# Minibinder mutations against a polymerase beta nucleotidyltransferase domain

The target is a polymerase beta nucleotidyltransferase domain-containing protein from the Microgenomates group.

Target sequence: MEFQKLVKQLRELNLPEGEYVVVGSGALAARGMREANDLDILVTKHLWDSLASNYKVEITPEGIENINLGDIQILGKGSVFSDESIADLQTLIQTTEAVEGIRFISLPYLKKFKQKLGREKDLKDIKLIDNYLRDSSRSSE

Starting binder sequence: NLDLNEYRPGYAAEILRNMRDYIRERYAGDDSPVARRARREDLERLRALVERHPQYAEGLELDQ

A model of the two together, with the target as the first chain:
């Protein structure tokens, strides 16, 4: 799916600044590393409670709370991205990188979460992240 | 059709524990007939997943 269509849907939600971070494959798509079909979003408890009062909360097969808003997935309790042994949400929000005015998880943190998941597709994404970061470190010479 | 063998074994086991804990929290203090039915259905889904992946359920106490 075109990244700009995902960004447009996210902007239409008018999420409060400082209360969300885009995680998962959307952060790769934002940097042109591969396409994504949806945007996975982690939110503060305050924003979660507000969204949950207006939208249906469902549980994924993996036991993750999910509010599905078209191609936007708001992830609640049970998500790997909520593992505070890797980073708490405030840290993830404070280390975001902006693309098109949207706040995305940093690639080093995304890599740590994908290492915990350990699926074949996550390992492929880790390789993309490693290549991207290596190429960026060489360009300043 | 969730396949826990795709994940790292430690995370696969964590998924099962998190699902059991979520069911406990979601229905805590709610004895309504609707809640009891929903809880039973959630437990049945968890039990089926454990039966498919018993190696990740070592030491996991399943509720009735």
């Amino acid at each position: 799916m075109e990244f700009q269509k995902l960004v447009k849907q996210l902007r239409e939600l008018n999420l409060p600044e400082g209360e969300y971070v885009v995680v998962g494959s959307g952060a790769l798509a934002a940097r042109g590393m591969r396409e994504a079909n949806d945007l996975d979003i982690l939110v503060t408890k305050h924003l979660w409670d507000s969204l949950a009062s207006n939208y249906k909360v469902e549980i994924t097969p993996e036991g993750i709370e999910n509010i599905n808003l078209g191609d936007i997935q708001i992830l609640g309790k049970g998500s790997v991205f909520s593992d505070e042994s890797i980073a708490d949400l405030q840290t993830l929000i404070q280390t975001t990188e902006a693309v098109e005015g949207i706040r995305f998880i940093s690639l080093p943190y995304l890599k740590k979460f994908k290492q915990k998941l350990g699926r074949e597709k996550d390992l492929k994404d880790i390789k993309l992240i490693d290549n991207y970061l290596r190429d960026s470190s060489r360009s300043s010479e | 059709n969730l396949d826990l063998n795709e994940y790292r074994p430690g995370y696969a086991a964590e998924i099962l524990r998190n699902m059991r804990d979520y069911i406990r929290e979601r229905y805590a203090g709610d004895d309504s007939p609707v809640a009891r039915r929903a809880r039973r259905e959630d437990l049945e889904r968890l039990r089926a997943l454990v039966e498919r992946h018993p190696q990740y359920a070592e030491g996991l106490e399943l509720d009735q």

All structures and outcomes here come from computation, and none from measurement.

## R8A

Variant R8A, scored against the target, shows a predicted gain in affinity. The binder's R8, in a loop, hydrogen-bonds to the backbone of target Q115 and rests against G118. Alanine gives up both contacts but keeps the backbone-to-backbone hydrogen bond with target L117. The long side chain appears dispensable, though the contacts do not explain the gain. R8A becomes the current lead.

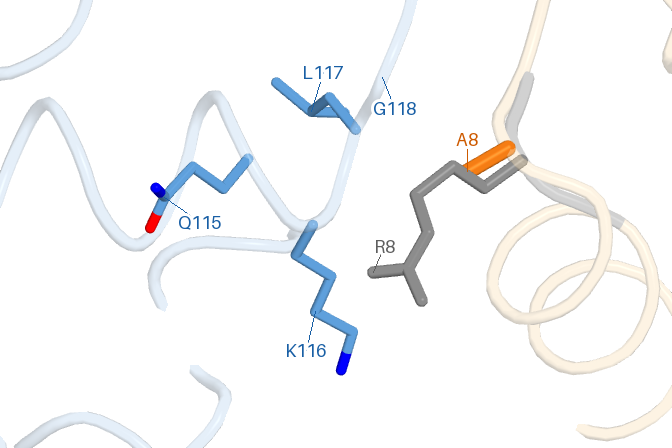
R8A beside target Q115, K116, L117 and G118, with the old side chain gray, the new one orange and target residues blue. The close-ups each come from a single predicted structure, whose polar contacts are dashed; some don't hold up in repeat predictions, and the text doesn't count them.

## A8G, E14V and N18H

Grafting A8G, E14V and N18H onto the current lead sharply loosens its predicted grip, leaving no reliable bound model. Glycine may make the loop that bonds to target L117 too flexible, and valine cannot keep binder E14's salt bridge with target K116. Binder N18 only grazes target G78 beforehand. No single mutation can be blamed, and the set is dropped.

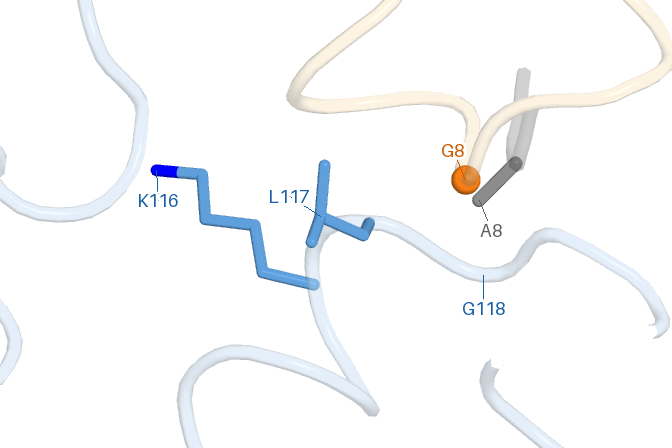
A8G near target K116, L117 and G118.

## E6Q

The modelled interaction of the E6Q variant gains strength over the current lead. Glutamate at this binder loop position only brushes target G118 and R119, whereas neutral glutamine settles against R119. Binder Y7 also gains contact with target E62, so a better-seated loop may explain the result. E6Q is carried forward.

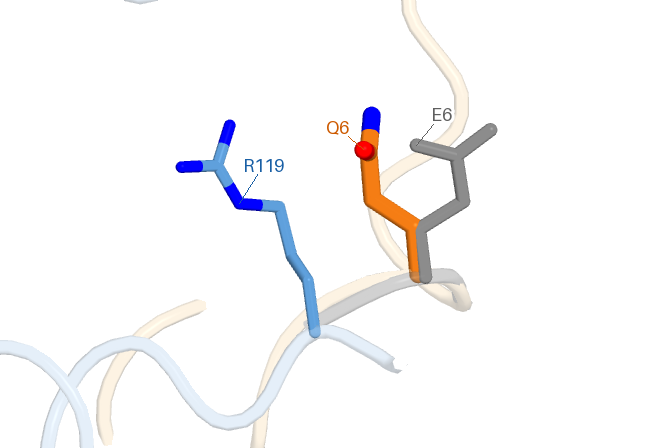
E6Q next to target R119.

## Q6D

Variant Q6D shows a predicted loss in affinity. The shorter aspartate only skims target G118, R119 and E120, and binder Y7 loses its packing against target E62. Both acids tried here trail glutamine despite the nearby arginine, perhaps because target E120 disfavors another negative charge. Q6 stays.

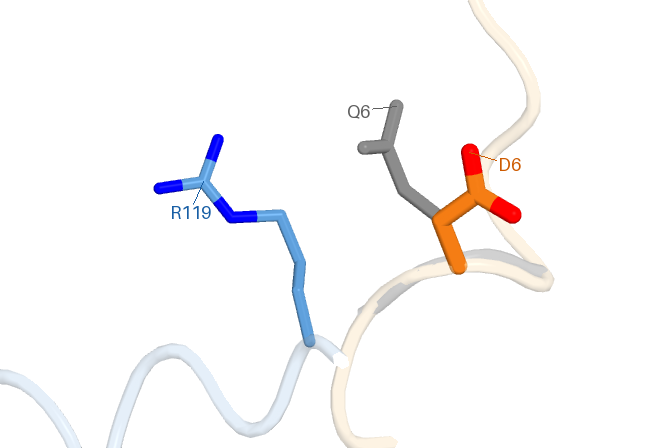
Q6D next to target R119.

## Y7R

Putting Y7R into the current lead greatly weakens its predicted hold. The binder's tyrosine hydrogen-bonds to target E62 and lies against E62, L117 and R119, spanning separate stretches of the target chain. With arginine, the binder cannot be placed with confidence. The likely costs are the lost ring and a positive charge beside target R119. Y7 stays.

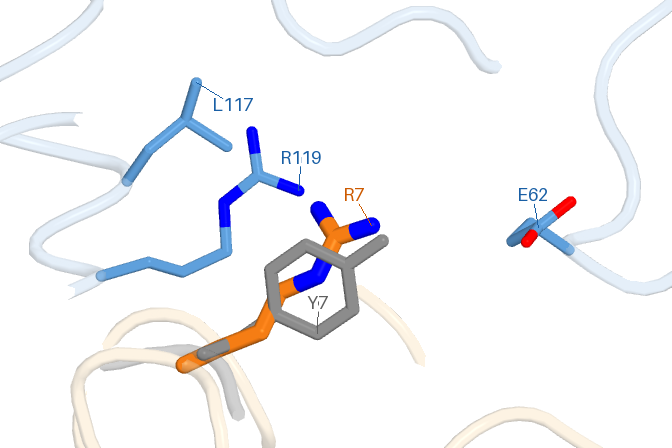
Y7R among target E62, L117 and R119.

## Y11L

The interaction made by the Y11L variant is computed to be far weaker than the current lead's. Y11, on the binder's first helix, nestles against target V80, K116 and L117. Leucine is hydrophobic but yields no dependable bound structure, suggesting that this patch needs the reach and flat face of a ring. Y11 is retained.

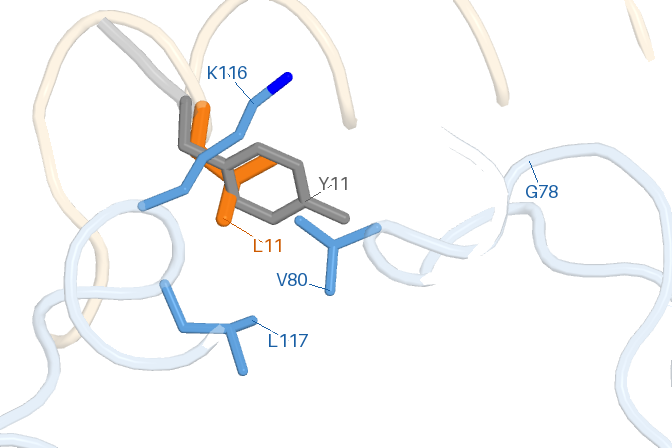
Y11L among target G78, V80, K116 and L117.

## R26M

Variant R26M shows essentially no change in predicted affinity. The binder's R26, further along the first helix, makes only glancing contact with target I59, and methionine finds no lasting partner. This position seems too peripheral for a hydrophobic side chain to help. The current lead keeps R26.

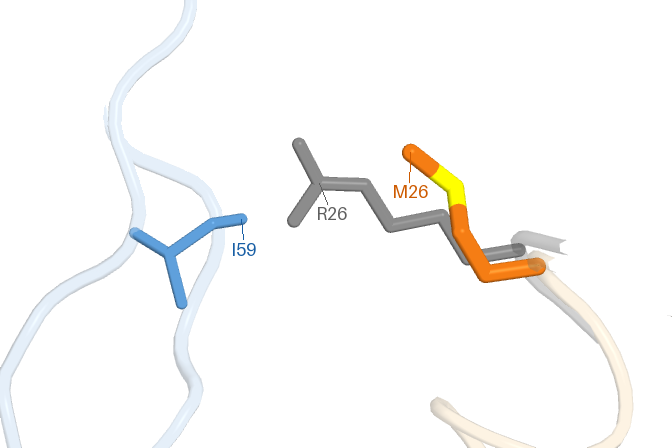
R26M near target I59.

## A8R, N18H and M19L

Grafting A8R, N18H and M19L onto the current lead improves its predicted grip. The restored binder R8 again hydrogen-bonds to the backbone of target Q115 and keeps the main-chain bond with L117. Binder N18 has no persistent contact, but histidine reaches target G63 and G78 and hydrogen-bonds to the G63 backbone. Glycines leave the backbone exposed, which can suit a flat, polar ring. Binder L19 leans on target E62, as methionine does.

Histidine is a plausible contributor, but its effect is not isolated, and it also appears in the earlier, much weaker combination. All three mutations are carried forward.

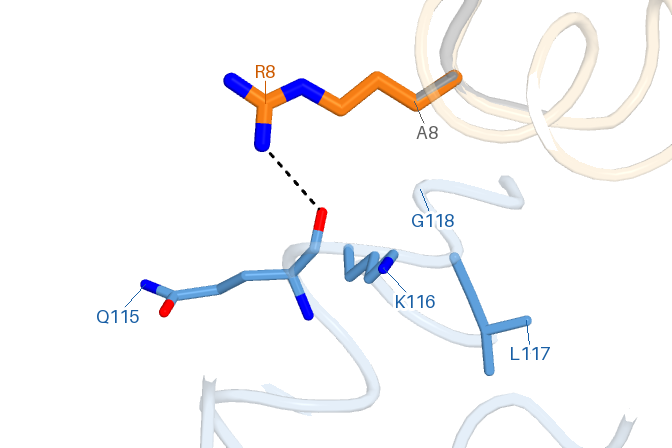
A8R beside target Q115, K116, L117 and G118.

## E25R

The modelled interaction of the E25R variant loses strength against the current lead. Binder E25 forms a salt bridge with target K77. Arginine pairs with target E65 instead, but puts a positive charge near K77. Binder L19 picks up contact with target G63, while H18 loses its hold on that residue and Y22 loses its hydrogen bond to target E65. The new bridge apparently fails to repay the repulsion and disruption, so E25 stays.

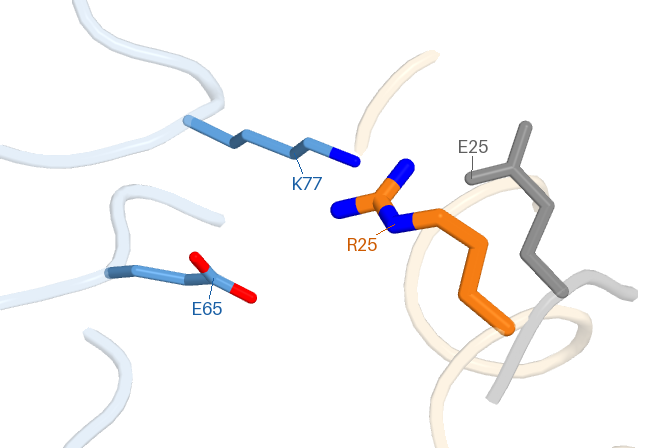
E25R with target E65 and K77.

## R8P, Y22F and R26K

The variant combining R8P, Y22F and R26K shows a predicted drop in affinity. Binder P8 sits against target L117 and G118, but the hydrogen bonds to Q115 and L117 disappear; proline has no backbone NH to donate. Binder F22 keeps tyrosine's contact with target I59 but, lacking the hydroxyl, loses E65. Binder K26 has no stable contact. The lost hydrogen bonds may matter, though the effects cannot be separated. None is kept.

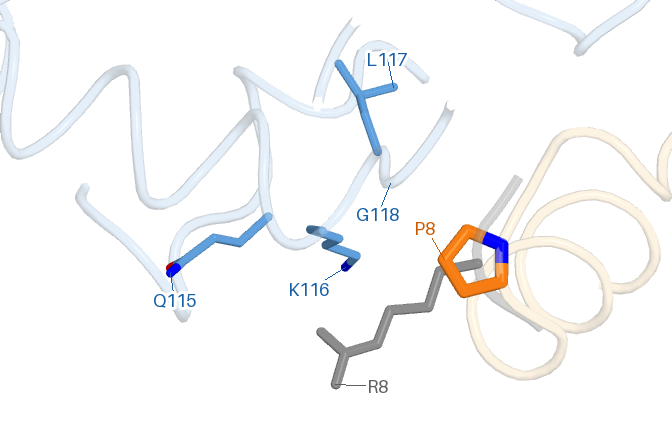
R8P beside target Q115, K116, L117 and G118.

## E14Q

Adding E14Q to the current lead leaves its predicted grip about the same. Binder E14 forms a salt bridge with target K116 but also lies near the negatively charged D83. Glutamine replaces the bridge with a hydrogen bond and removes the repulsion, changes that may roughly cancel. E14 remains.

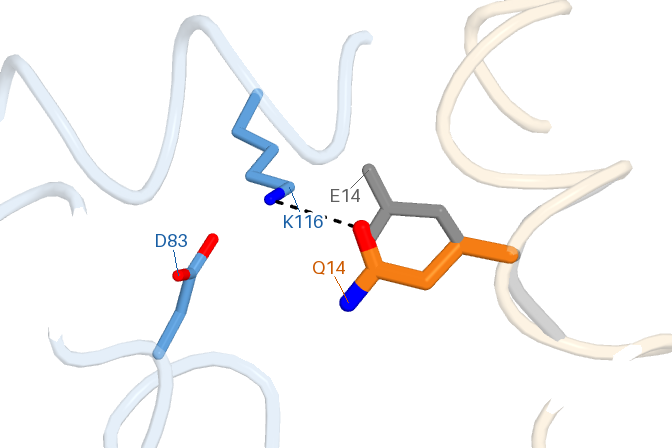
E14Q with target D83 and K116.

## R8Q

The interaction made by the R8Q variant is predicted to roughly match the current lead's. Glutamine loses the hydrogen bond to target Q115 while preserving the main-chain bond to L117. As with alanine, this suggests that the binder's backbone matters more here than the arginine side chain. R8 remains.

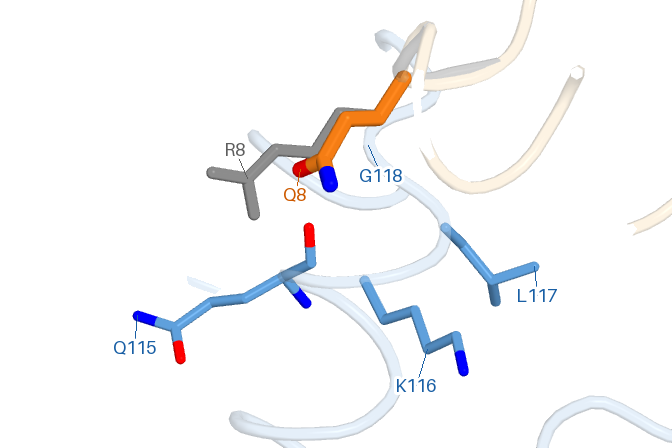
R8Q beside target Q115, K116, L117 and G118.

## R8F

Variant R8F shows a large predicted loss in affinity, with no trustworthy bound arrangement. Since alanine and glutamine manage without the bond to target Q115, losing it is an unlikely explanation. A bulky, rigid ring may instead crowd the target and prevent the backbone pairing with L117. The mutation is dropped.

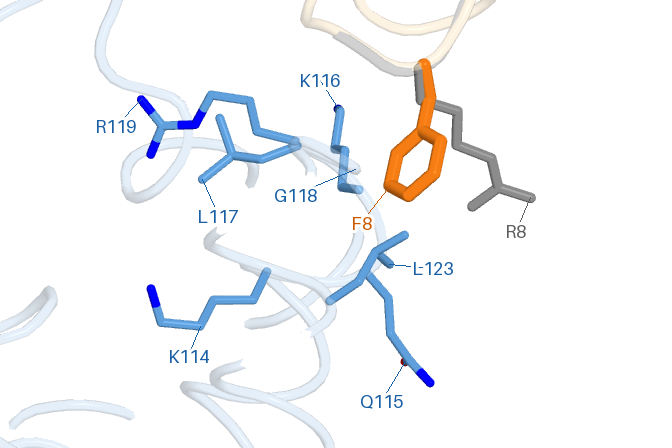
R8F laid onto the earlier design's pose, with target K114 through R119 and L123.

## Y22L

Grafting Y22L onto the current lead barely alters its predicted grip. The binder's tyrosine lies across target I59 and E65 and hydrogen-bonds to E65, whereas leucine rests against G63. The new contact may compensate, and the hydroxyl does not appear essential. Y22 stays.

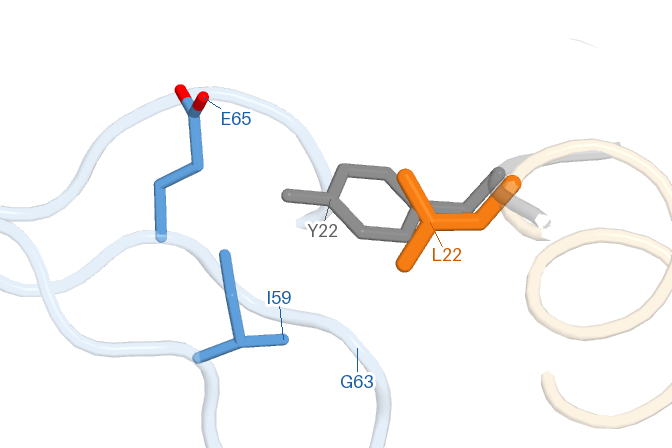
Y22L near target I59, G63 and E65.

## Y11W

The computed interaction of the Y11W variant is weaker than the current lead's. Tryptophan keeps contact with target V80, K116 and L117 and adds S79. Binder R8, H18 and L19 gain contacts with target K116, G78 and G63, respectively. However, binder Y7 loses its hydrogen bond to target E62, and binder E14 loses its bridge to target K116, along with its unfavorable proximity to D83. The larger ring seems to shift the interface at a net cost. Y11 stays.

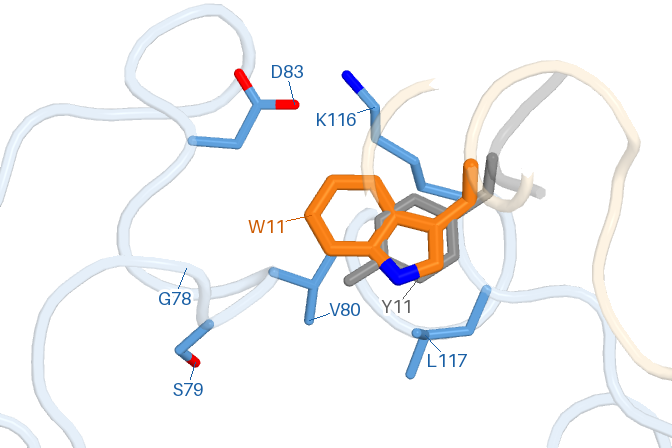
Y11W among target G78, S79, V80, D83, K116 and L117.

## Y7A, Y11F and L19F

The variant with Y7A, Y11F and L19F shows a steep fall in predicted affinity, and its placement on the target is uncertain. Alanine removes the binder side chain linking target E62 with L117 and R119. F11 lacks tyrosine's hydroxyl, and F19 adds bulk where leucine meets target E62. Losing Y7 is a reasonable suspect given Y7R, but the other mutations may contribute. The set is dropped.

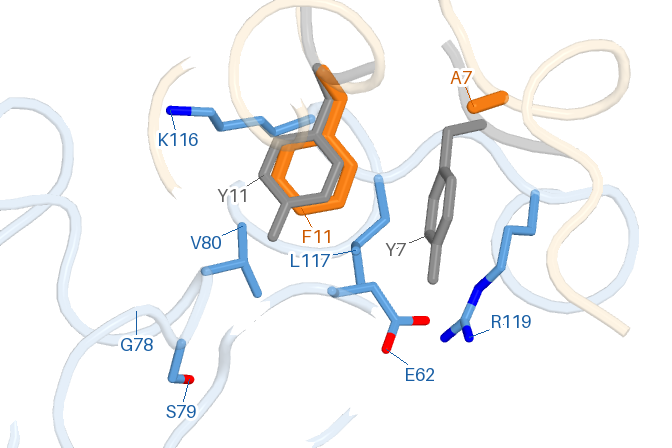
Y11F and Y7A laid onto the earlier design's pose, with target E62, G78, S79, V80, K116, L117 and R119.

## What the target wants from a binder

The best design carries E6Q, N18H and M19L, with position 8 back to arginine. Its modelled interface is confident, and it is predicted to bind far better than the start.

Final binder sequence: NLDLNQYRPGYAAEILRHLRDYIRERYAGDDSPVARRARREDLERLRALVERHPQYAEGLELDQ

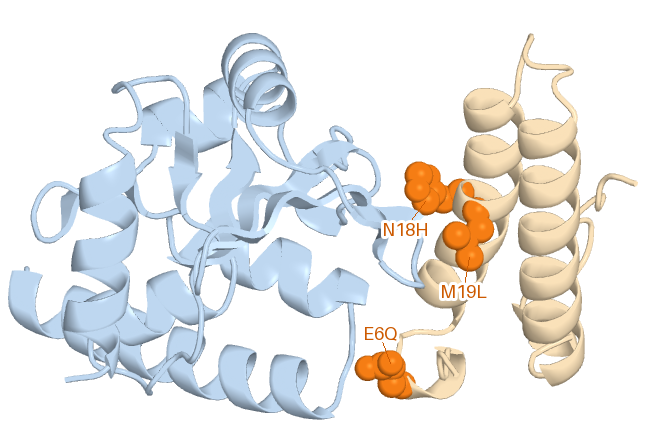
The final complex, with the target pale blue, the binder pale orange and side chains that differ from the start as orange spheres.

The predictions favor tyrosines at binder positions 7 and 11. Y7 links target E62 to L117 and R119, while Y11 covers V80, K116 and L117. In the binder loop, they favor neutral glutamine at 6 and a residue at 8 that preserves backbone pairing with target L117, as alanine, glutamine and arginine all do.

Along the binder helix, they favor glutamate at 25 opposite target K77 and accept glutamate or glutamine at 14 opposite K116. Binder H18, against target G63 and G78, and L19, against E62, are supported only as part of a combination. Binder L2 and I15 also touch target E62 but are untested. Position 22 tolerates leucine in place of tyrosine, and 26 appears to contribute little.

The predictions argue against acids at binder position 6, arginine at 7 or 25, phenylalanine at 8, and leucine or tryptophan at 11. Glycine and proline at 8 also warrant caution, though each is tested only alongside other mutations.